Side-chain substitutions in an antibody Fv directed at an ABM domain protein

A binder to this site on an ABM domain-containing protein from Gammaproteobacteria faces a mixed surface, where helices and strands set nonpolar side chains beside acids, amides and an arginine. Covering the former sheds water favorably, whereas burying the latter is costly unless they find partners.

Target sequence: MSNNTLSIIAVLKAKTGQRDNLKSALQALIVPTRKEDGCLDYALFQLQETPDVFYVRESWKGQEALDAHIALPHFQAFVEQMDSLLAEPLQLIRLTAVEP

Starting Fv: VH: EVQLVQSGAEVKKPGSSVKVSCKASGYTDNLVYISWVRQAPGQGLEWMGEIYLWDDTTYYAQKFQGRVTITADESTSTAYMELSSLRSEDTAVYYCARRPFYQFFLEYWGQGTLVTVSS VL: NFMLTQPHSVSESPGKTVTISCTRSSGSIDDNSVQWYQQRPGSAPTTVIYRNNKRASGVPDRFSGSIDSSSNSASLTISGLKTEDEADYYCQSYDASGHALVFGGGTKLTVL

The predicted pose of the binder on its target:
Amino acid sequence: MSNNTLSIIAVLKAKTGQRDNLKSALQALIVPTRKEDGCLDYALFQLQETPDVFYVRESWKGQEALDAHIALPHFQAFVEQMDSLLAEPLQLIRLTAVEP
Amino acid sequence: EVQLVQSGAEVKKPGSSVKVSCKASGYTDNLVYISWVRQAPGQGLEWMGEIYLWDDTTYYAQKFQGRVTITADESTSTAYMELSSLRSEDTAVYYCARRPFYQFFLEYWGQGTLVTVSS
Amino acid sequence: NFMLTQPHSVSESPGKTVTISCTRSSGSIDDNSVQWYQQRPGSAPTTVIYRNNKRASGVPDRFSGSIDSSSNSASLTISGLKTEDEADYYCQSYDASGHALVFGGGTKLTVL
């Protein structure tokens, strides 16, 4: 599609004992985020070998779409919980799509 | 703990440019904005713009659009603000400040850099 | 494109309570969080309140923040006022439409 597409994986690691709370907080983001005009993909994964760790696979129409997402109430509600849920700061990994 | 250390005071003539540096030390990551805020003598805080260190995207206050350029050098953990076509009204203390991309407040501030524009 | 308006100065005696207002000119004060900064002469600003009502680390609990949706404003309240509270105070919010941090004009607090 557009070369402006921003593809990322967010990496989130739960504090000890907070795994299920982090999972629930991340689940609450899925439906509202997928309704955003700028969201092209948004899927949550839990790592099998390290289940305290979650990946969110995301694609956005551009940086402006990601900026808008971050300011929205559903994401800011998650931000309110980050200090109690996360063992370390969240990470974002930039991706380049590899086409056939 | 993050510290922001800015370059020293400068005296400039009208019409010239100034480039202020802001070096981060301690634990830092690139999922942050570095903002620039100035304060003229006896005046309030004025946001000039910011850079997202993750991808170098910049945003500028409308008042400064066209005169300010904000850059960053990841290899030295240093952000820069360059203000061109200086006037006496640009005499101010210039601060850099840092916020995580998901927070809308400036968490860590540099010590400030006095720029004096005089003939 | 909004402004945040603060009183130019406020004063009060030690031990009393002071409230500093911050009124948003257009759009809703509820659209984005309000932060409060303290600045002493010759020093960089420091955060005292973030996300409307949360105290920054090390800030005494006599500092509090609040939002009044009906007056489209935020307030910083300092109870048990001490002489070391004498400083300039700035409110700040975010303008999502223009991607800009917006500061109020600042309030000089004098403790008499």

All structures and outcomes here are computed predictions, not experimental measurements. Numbering runs sequentially along each chain. Binder residues are marked VH or VL, and unmarked residues belong to the target. Each mutant is compared with the parent, the best design up to that point.

VL R51Y replaces an arginine lying against Glu80. It presumably makes the binder inferior to the parent. The tyrosine contacts Val79 instead, and VH Trp54 loses contact with Leu92. Removing a positive charge beside the acid may contribute.

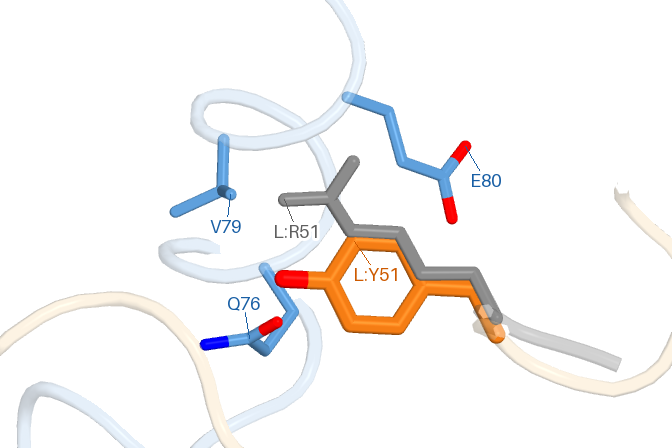
VL R51Y near Gln76, Val79 and Glu80, with the old side chain gray, the new one orange and target residues blue. In every panel, a dashed line is a polar contact in that particular model; the discussion ignores those that don't recur across predictions.

VH W54F+F101Q alters a tryptophan covering Leu6, Ile8, Leu92 and Arg94 and a phenylalanine touching Ile70, Leu90 and Leu92. The parent is predicted to remain by far the better binder. The mutant cannot be placed reliably on the target. Reduced nonpolar coverage of the strands is a plausible cause, though neither substitution is tested alone.

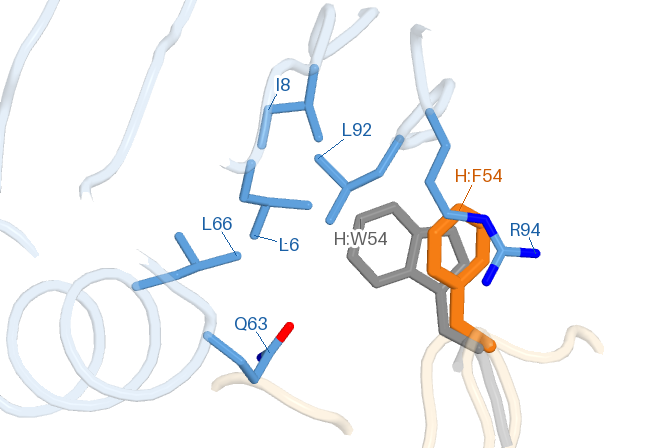
VH W54F, overlaid on the parent's pose, near Leu6, Ile8, Leu92 and Arg94.

VH Y59T removes a tyrosine that hydrogen-bonds to Asp67. The mutant is expected to bind less strongly. Threonine makes no lasting contact, probably because its hydroxyl cannot reach the acid.

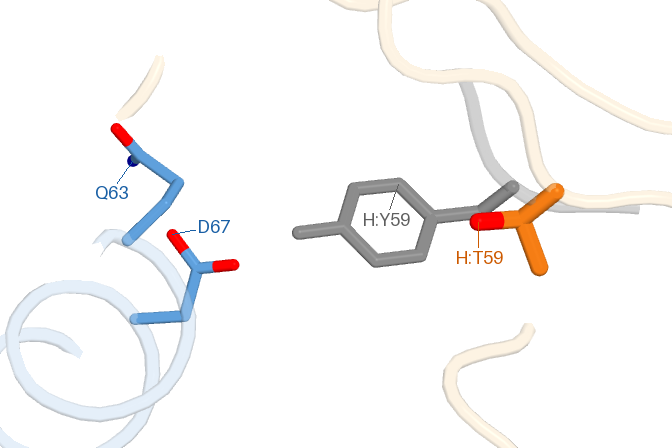
VH Y59T beside Gln63 and Asp67.

VH D55N changes a CDR-H2 aspartate that only grazes Gln63 and Arg94. The modelled binding is far superior, and this mutant becomes the parent. Asparagine hydrogen-bonds to Gln63, and VH Thr57 now meets that residue too. The amide likely helps by supplying a donor of similar size with no charge to desolvate.

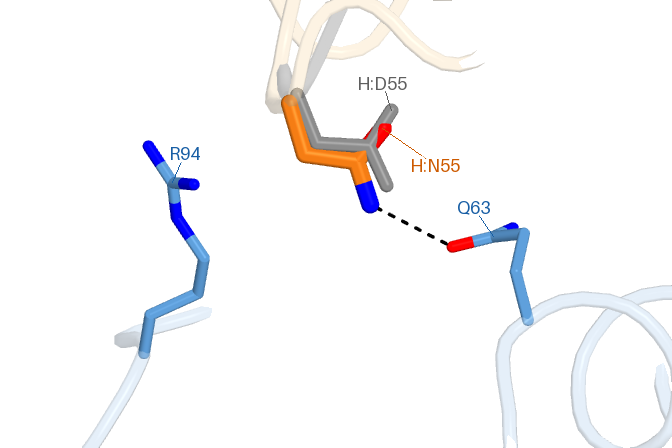
VH D55N with Gln63 and Arg94.

VH F101W enlarges the CDR-H3 ring resting on Ile70, Leu90 and Leu92. The parent is predicted to remain the better binder. Tryptophan keeps these partners and adds Phe75, but VH Leu31 loses Gln91 and VH Phe104 loses Gln76. The extra bulk may displace other parts of the interface.

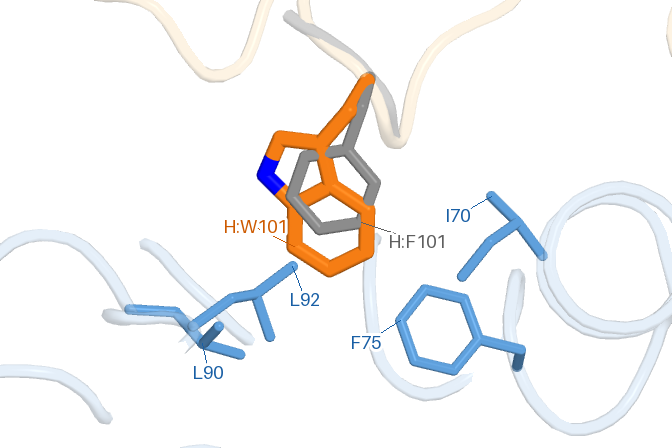
VH F101W among Ile70, Phe75, Leu90 and Leu92.

VH F104N + VL K54F replaces a phenylalanine on Ile70, Ala71 and Gln76 and a lysine salt-bridged to Glu80. The mutant is expected to bind much less strongly. No dependable binding geometry emerges. Losing the nonpolar contact, the ion pair or both could be responsible.

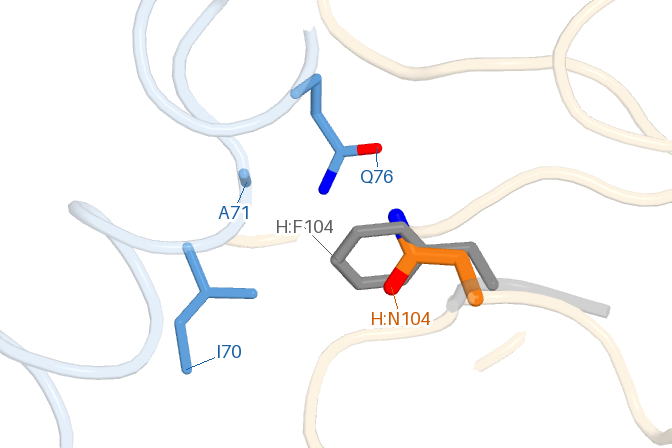
VH F104N near Ile70, Ala71 and Gln76.

VH F104R changes only that phenylalanine, again removing the ring from Ile70, Ala71 and Gln76. It presumably makes the binder far inferior to the parent. The arrangement of the complex is again uncertain. Both results fit a helical patch that prefers a nonpolar ring to a polar or charged group.

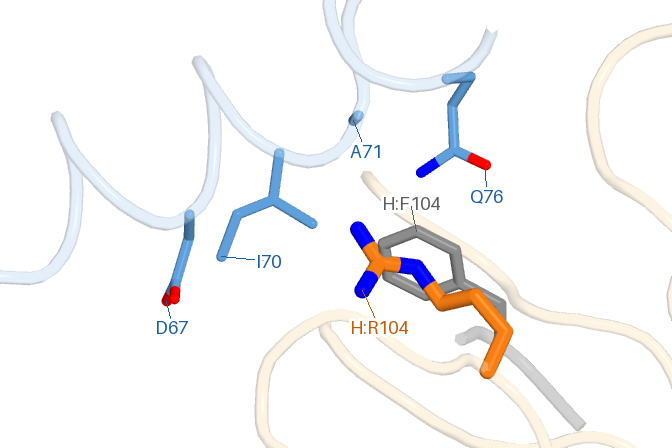
VH F104R with Asp67, Ile70, Ala71 and Gln76.

VH T57G + VL R51K alters a threonine touching Gln63 and an arginine that now forms a salt bridge with Glu80. The parent is predicted to bind better. Lysine preserves the bridge, but glycine makes no stable contact. The VH Tyr33 hydrogen bond to Asp67 also disappears, as do the contacts of VH Tyr52 with Gln63 and VL Tyr94 with Ala71, suggesting a wider loosening from either substitution.

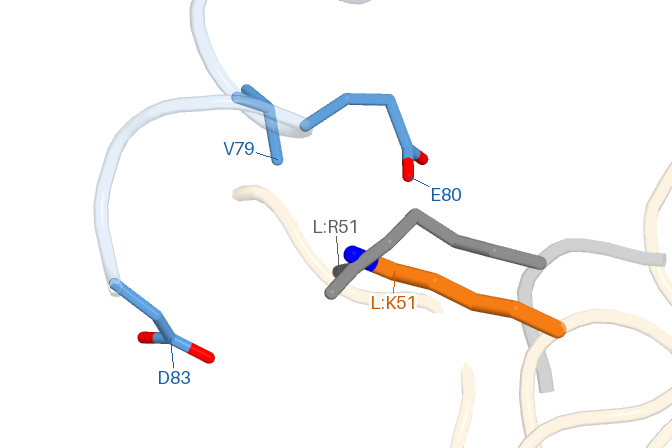
VL R51K beside Val79, Glu80 and Asp83.

VH D29R+Y102V changes an aspartate skimming Pro89 and a tyrosine that lies on Val79 and Met82 while its backbone hydrogen-bonds to Gln76. The mutant is expected to bind about as strongly, and the parent is kept. Arginine finds no regular partner, whereas valine preserves the tyrosine's contacts and adds Phe75. VH Tyr59 gains packing on Glu64 and Asp67, and VL His99 trades its hydrogen bond to Asp67 for packing. The ring appears dispensable in this combination.

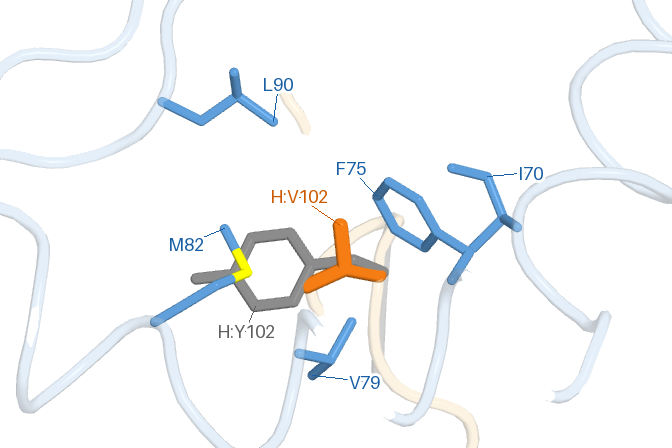
VH Y102V among Phe75, Val79, Met82 and Leu90.

VH Q103N + VL D31F changes two residues that lack persistent target contacts. The predicted binding is superior, and both substitutions are carried forward. VH Asn103 just brushes Val79, and VL Phe31 remains unengaged. VH Tyr59 and VL His99 gain packing against Asp67, while VH Leu31 loses Gln91 and VL Lys54 loses its bridge to Glu80. These shifts do not clearly explain the gain.

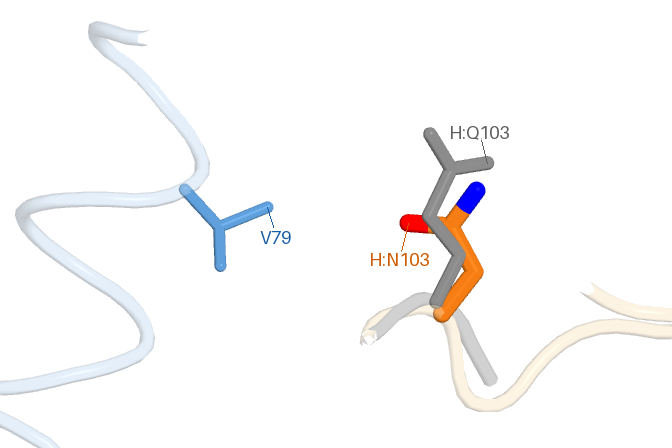
VH Q103N near Val79.

VH L31T + VL F31D replaces a leucine on Leu90 and Leu92 and returns the unengaged VL position to aspartate. The parent is predicted to remain the better binder. Threonine holds only Leu92, and the aspartate stays free of the target. Reduced strand coverage may matter, but so may the reversion.

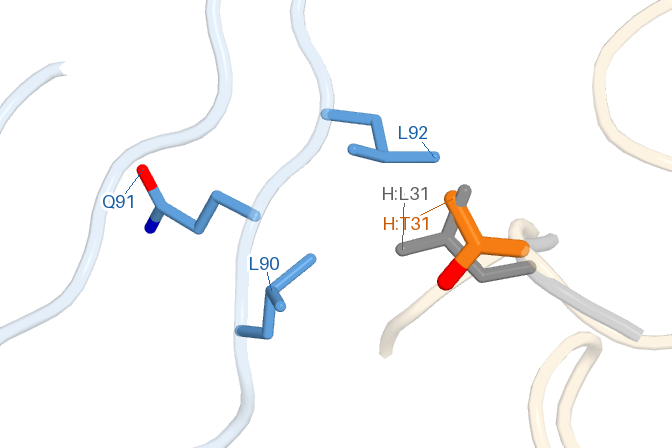
VH L31T beside Leu90, Gln91 and Leu92.

VH W54Q + VL R51Y removes the tryptophan that covers Leu6, Ile8, Leu92 and Arg94 and hydrogen-bonds to the Leu92 backbone, along with an arginine now only grazing Gln76, Val79 and Glu80. Binding is expected to be much weaker. Tyrosine settles against Val79 and Glu80, but glutamine scarcely reaches Leu92 and Arg94. VL R51Y alone costs less in an earlier parent, which suggests that losing the indole matters considerably.

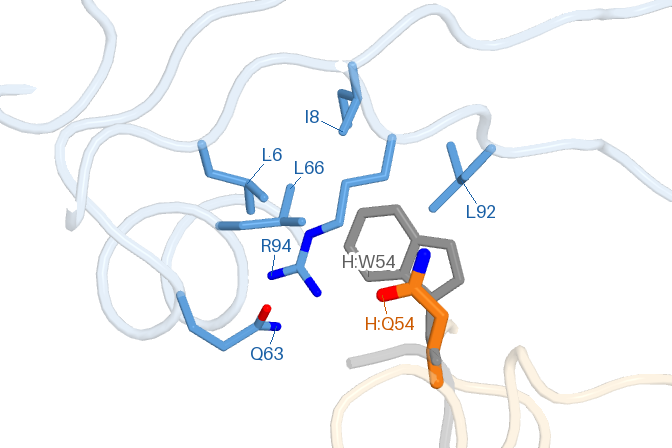
VH W54Q near Leu6, Ile8, Leu92 and Arg94.

VL N32Q lengthens a CDR-L1 amide that has no consistent target partner. It presumably leaves the binder on par with the parent, which is retained. Glutamine makes only glancing contact with Ala71, apparently too little to matter.

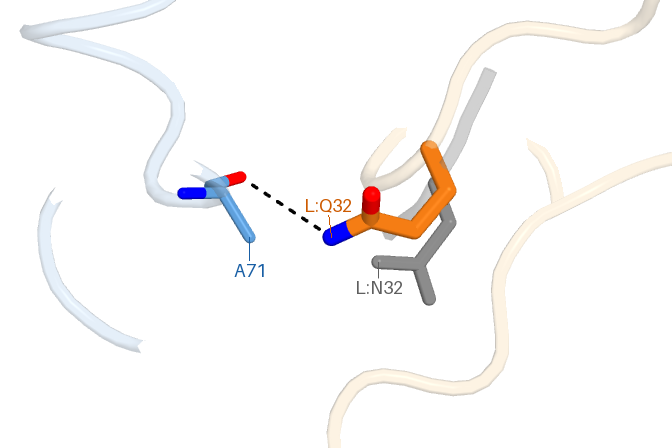
VL N32Q near Ala71.

VH N55Q + VL H99D changes the asparagine hydrogen-bonded to Gln63 and a histidine that rests on and hydrogen-bonds to Asp67. The parent is predicted to bind better. Glutamine bonds to Gln63 and Arg94, but the new aspartate puts negative charge close to Asp67. VH Thr57 and VH Tyr59 lose packing, while VH Leu31 regains Gln91. Repulsion is a plausible cause, although the longer amide may share in the loss.

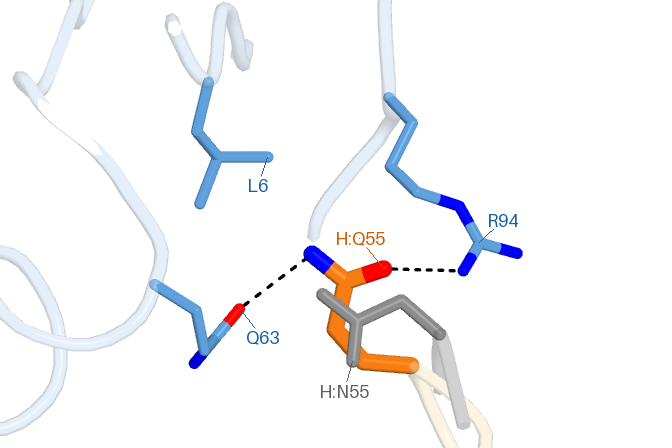
VH N55Q with Leu6, Gln63 and Arg94.

VH Y33F+Y59E replaces tyrosines that each hydrogen-bond to Asp67. The mutant is expected to bind less strongly. Neither new residue stays in contact, and VH Thr57, VL Tyr94 and VL His99 lose packing, though VH Leu31 recovers Gln91. The loss probably reflects depriving Asp67 of hydroxyl donors, perhaps compounded by the added acid.

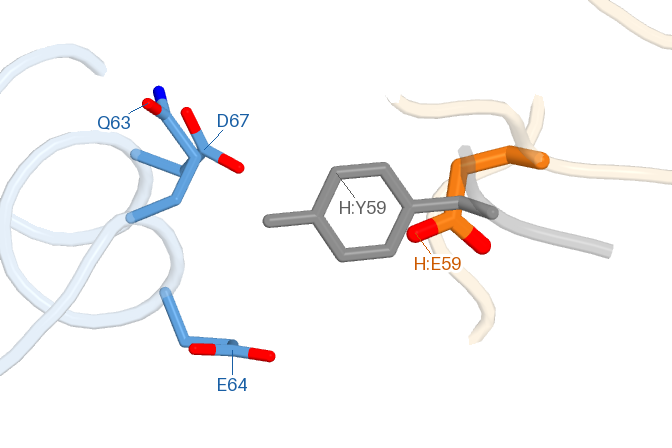
VH Y59E beside Gln63, Glu64 and Asp67.

VH Y102I replaces the tyrosine on Val79 and Met82. Its modelled binding is inferior to the parent's. Isoleucine makes the same contacts as the earlier valine, including the backbone bond to Gln76. VH Tyr59 gains a hydrogen bond to the Glu64 backbone, while VH Trp54 loses its bond to the Leu92 backbone. Local contacts do not explain the contrast with valine, which comes with another substitution and a different parent.

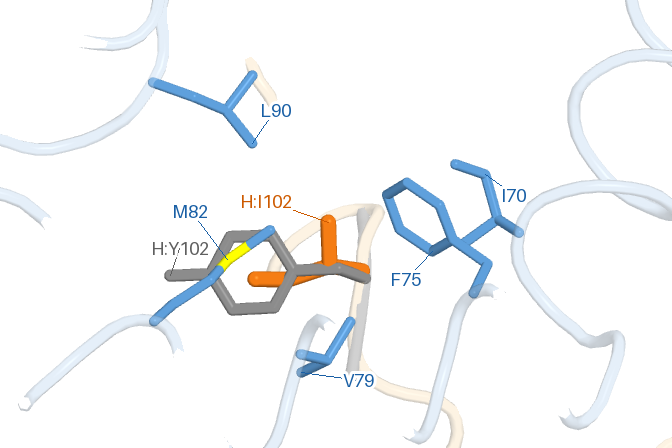
VH Y102I among Phe75, Val79, Met82 and Leu90.

VH N55D + VL R51W reverts the asparagine bonded to Gln63 and replaces the arginine loosely touching Gln76, Val79 and Glu80. The parent is predicted to be much the better binder. Tryptophan hydrogen-bonds to Gln76 and lies against Val79 and Glu80, but aspartate forfeits the Gln63 bond. VH Trp54, VH Thr57 and VH Tyr59 also lose interactions, while VH Leu31 regains Gln91. The large effect of VH D55N alone points to the reversion as the likely main cause.

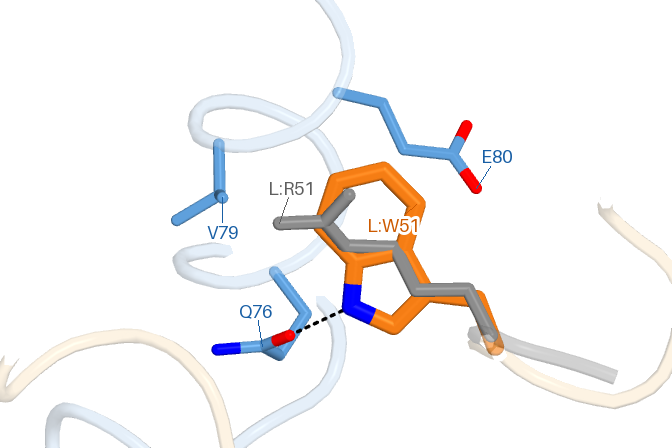
VL R51W with Gln76, Val79 and Glu80.

VH Y52F + VL H99F alters a tyrosine against Gln63 and the histidine bonded to Asp67. The mutant is expected to bind more strongly and becomes the parent. VH Phe52 keeps the Gln63 contact, VL Phe99 spreads over Glu64, Asp67 and Ala68, and VH Tyr102 reaches Leu90. Broader packing along the helix may outweigh the lost hydrogen bond, but neither substitution can be credited separately.

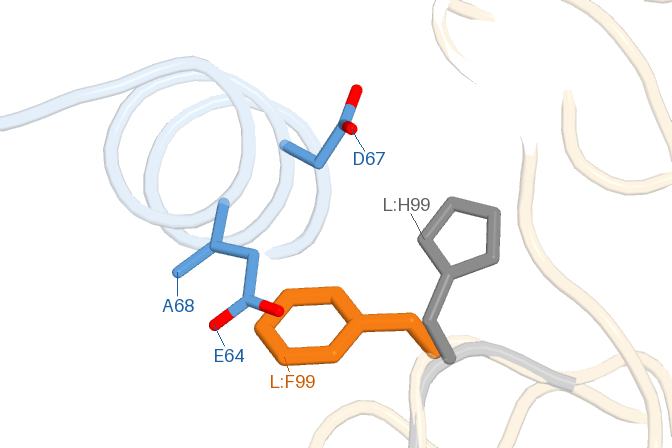
VL H99F beside Glu64, Asp67 and Ala68.

The best design overall carries VH Y52F+D55N+Q103N and VL D31F+H99F. Its interface is modelled with confidence, and it is predicted to bind far better than the starting Fv.

Final Fv: VH: EVQLVQSGAEVKKPGSSVKVSCKASGYTDNLVYISWVRQAPGQGLEWMGEIFLWNDTTYYAQKFQGRVTITADESTSTAYMELSSLRSEDTAVYYCARRPFYNFFLEYWGQGTLVTVSS VL: NFMLTQPHSVSESPGKTVTISCTRSSGSIDFNSVQWYQQRPGSAPTTVIYRNNKRASGVPDRFSGSIDSSSNSASLTISGLKTEDEADYYCQSYDASGFALVFGGGTKLTVL

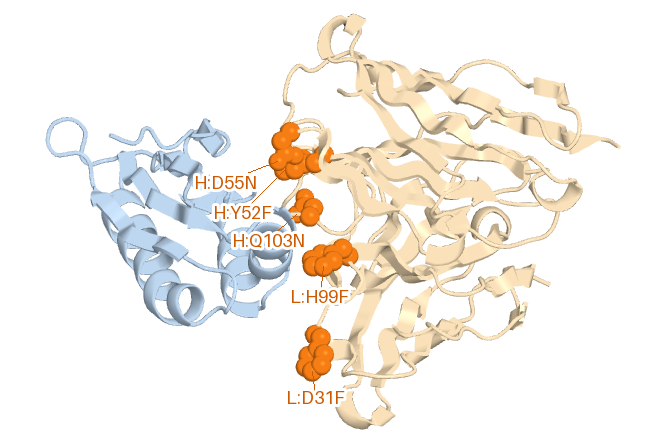
The final complex, with the target pale blue, the binder pale orange and side chains that differ from the start as orange spheres.

The predictions favor a nonpolar core, with VH Trp54 on the strands at Leu6, Ile8 and Leu92, VH Phe101 spanning Ile70, Leu90 and Leu92, and VH Phe104 on Ile70 and Ala71. VH Leu31 and VH Tyr102 extend this coverage. Around the core, they favor a neutral asparagine at VH 55 for Gln63 and a tyrosine at VH 59, and probably at VH 33, to donate hydrogen bonds to Asp67. Positive side chains at VL 51 and VL 54 complement Glu80, and phenylalanine at VL 99 suits the helix at Glu64 to Ala68, although the evidence for VL 54 and VL 99 comes only from paired substitutions. The predictions disfavor acids facing Gln63 or Asp67, polar replacements for the core rings, a larger ring at VH 101 and a short side chain at VH 59.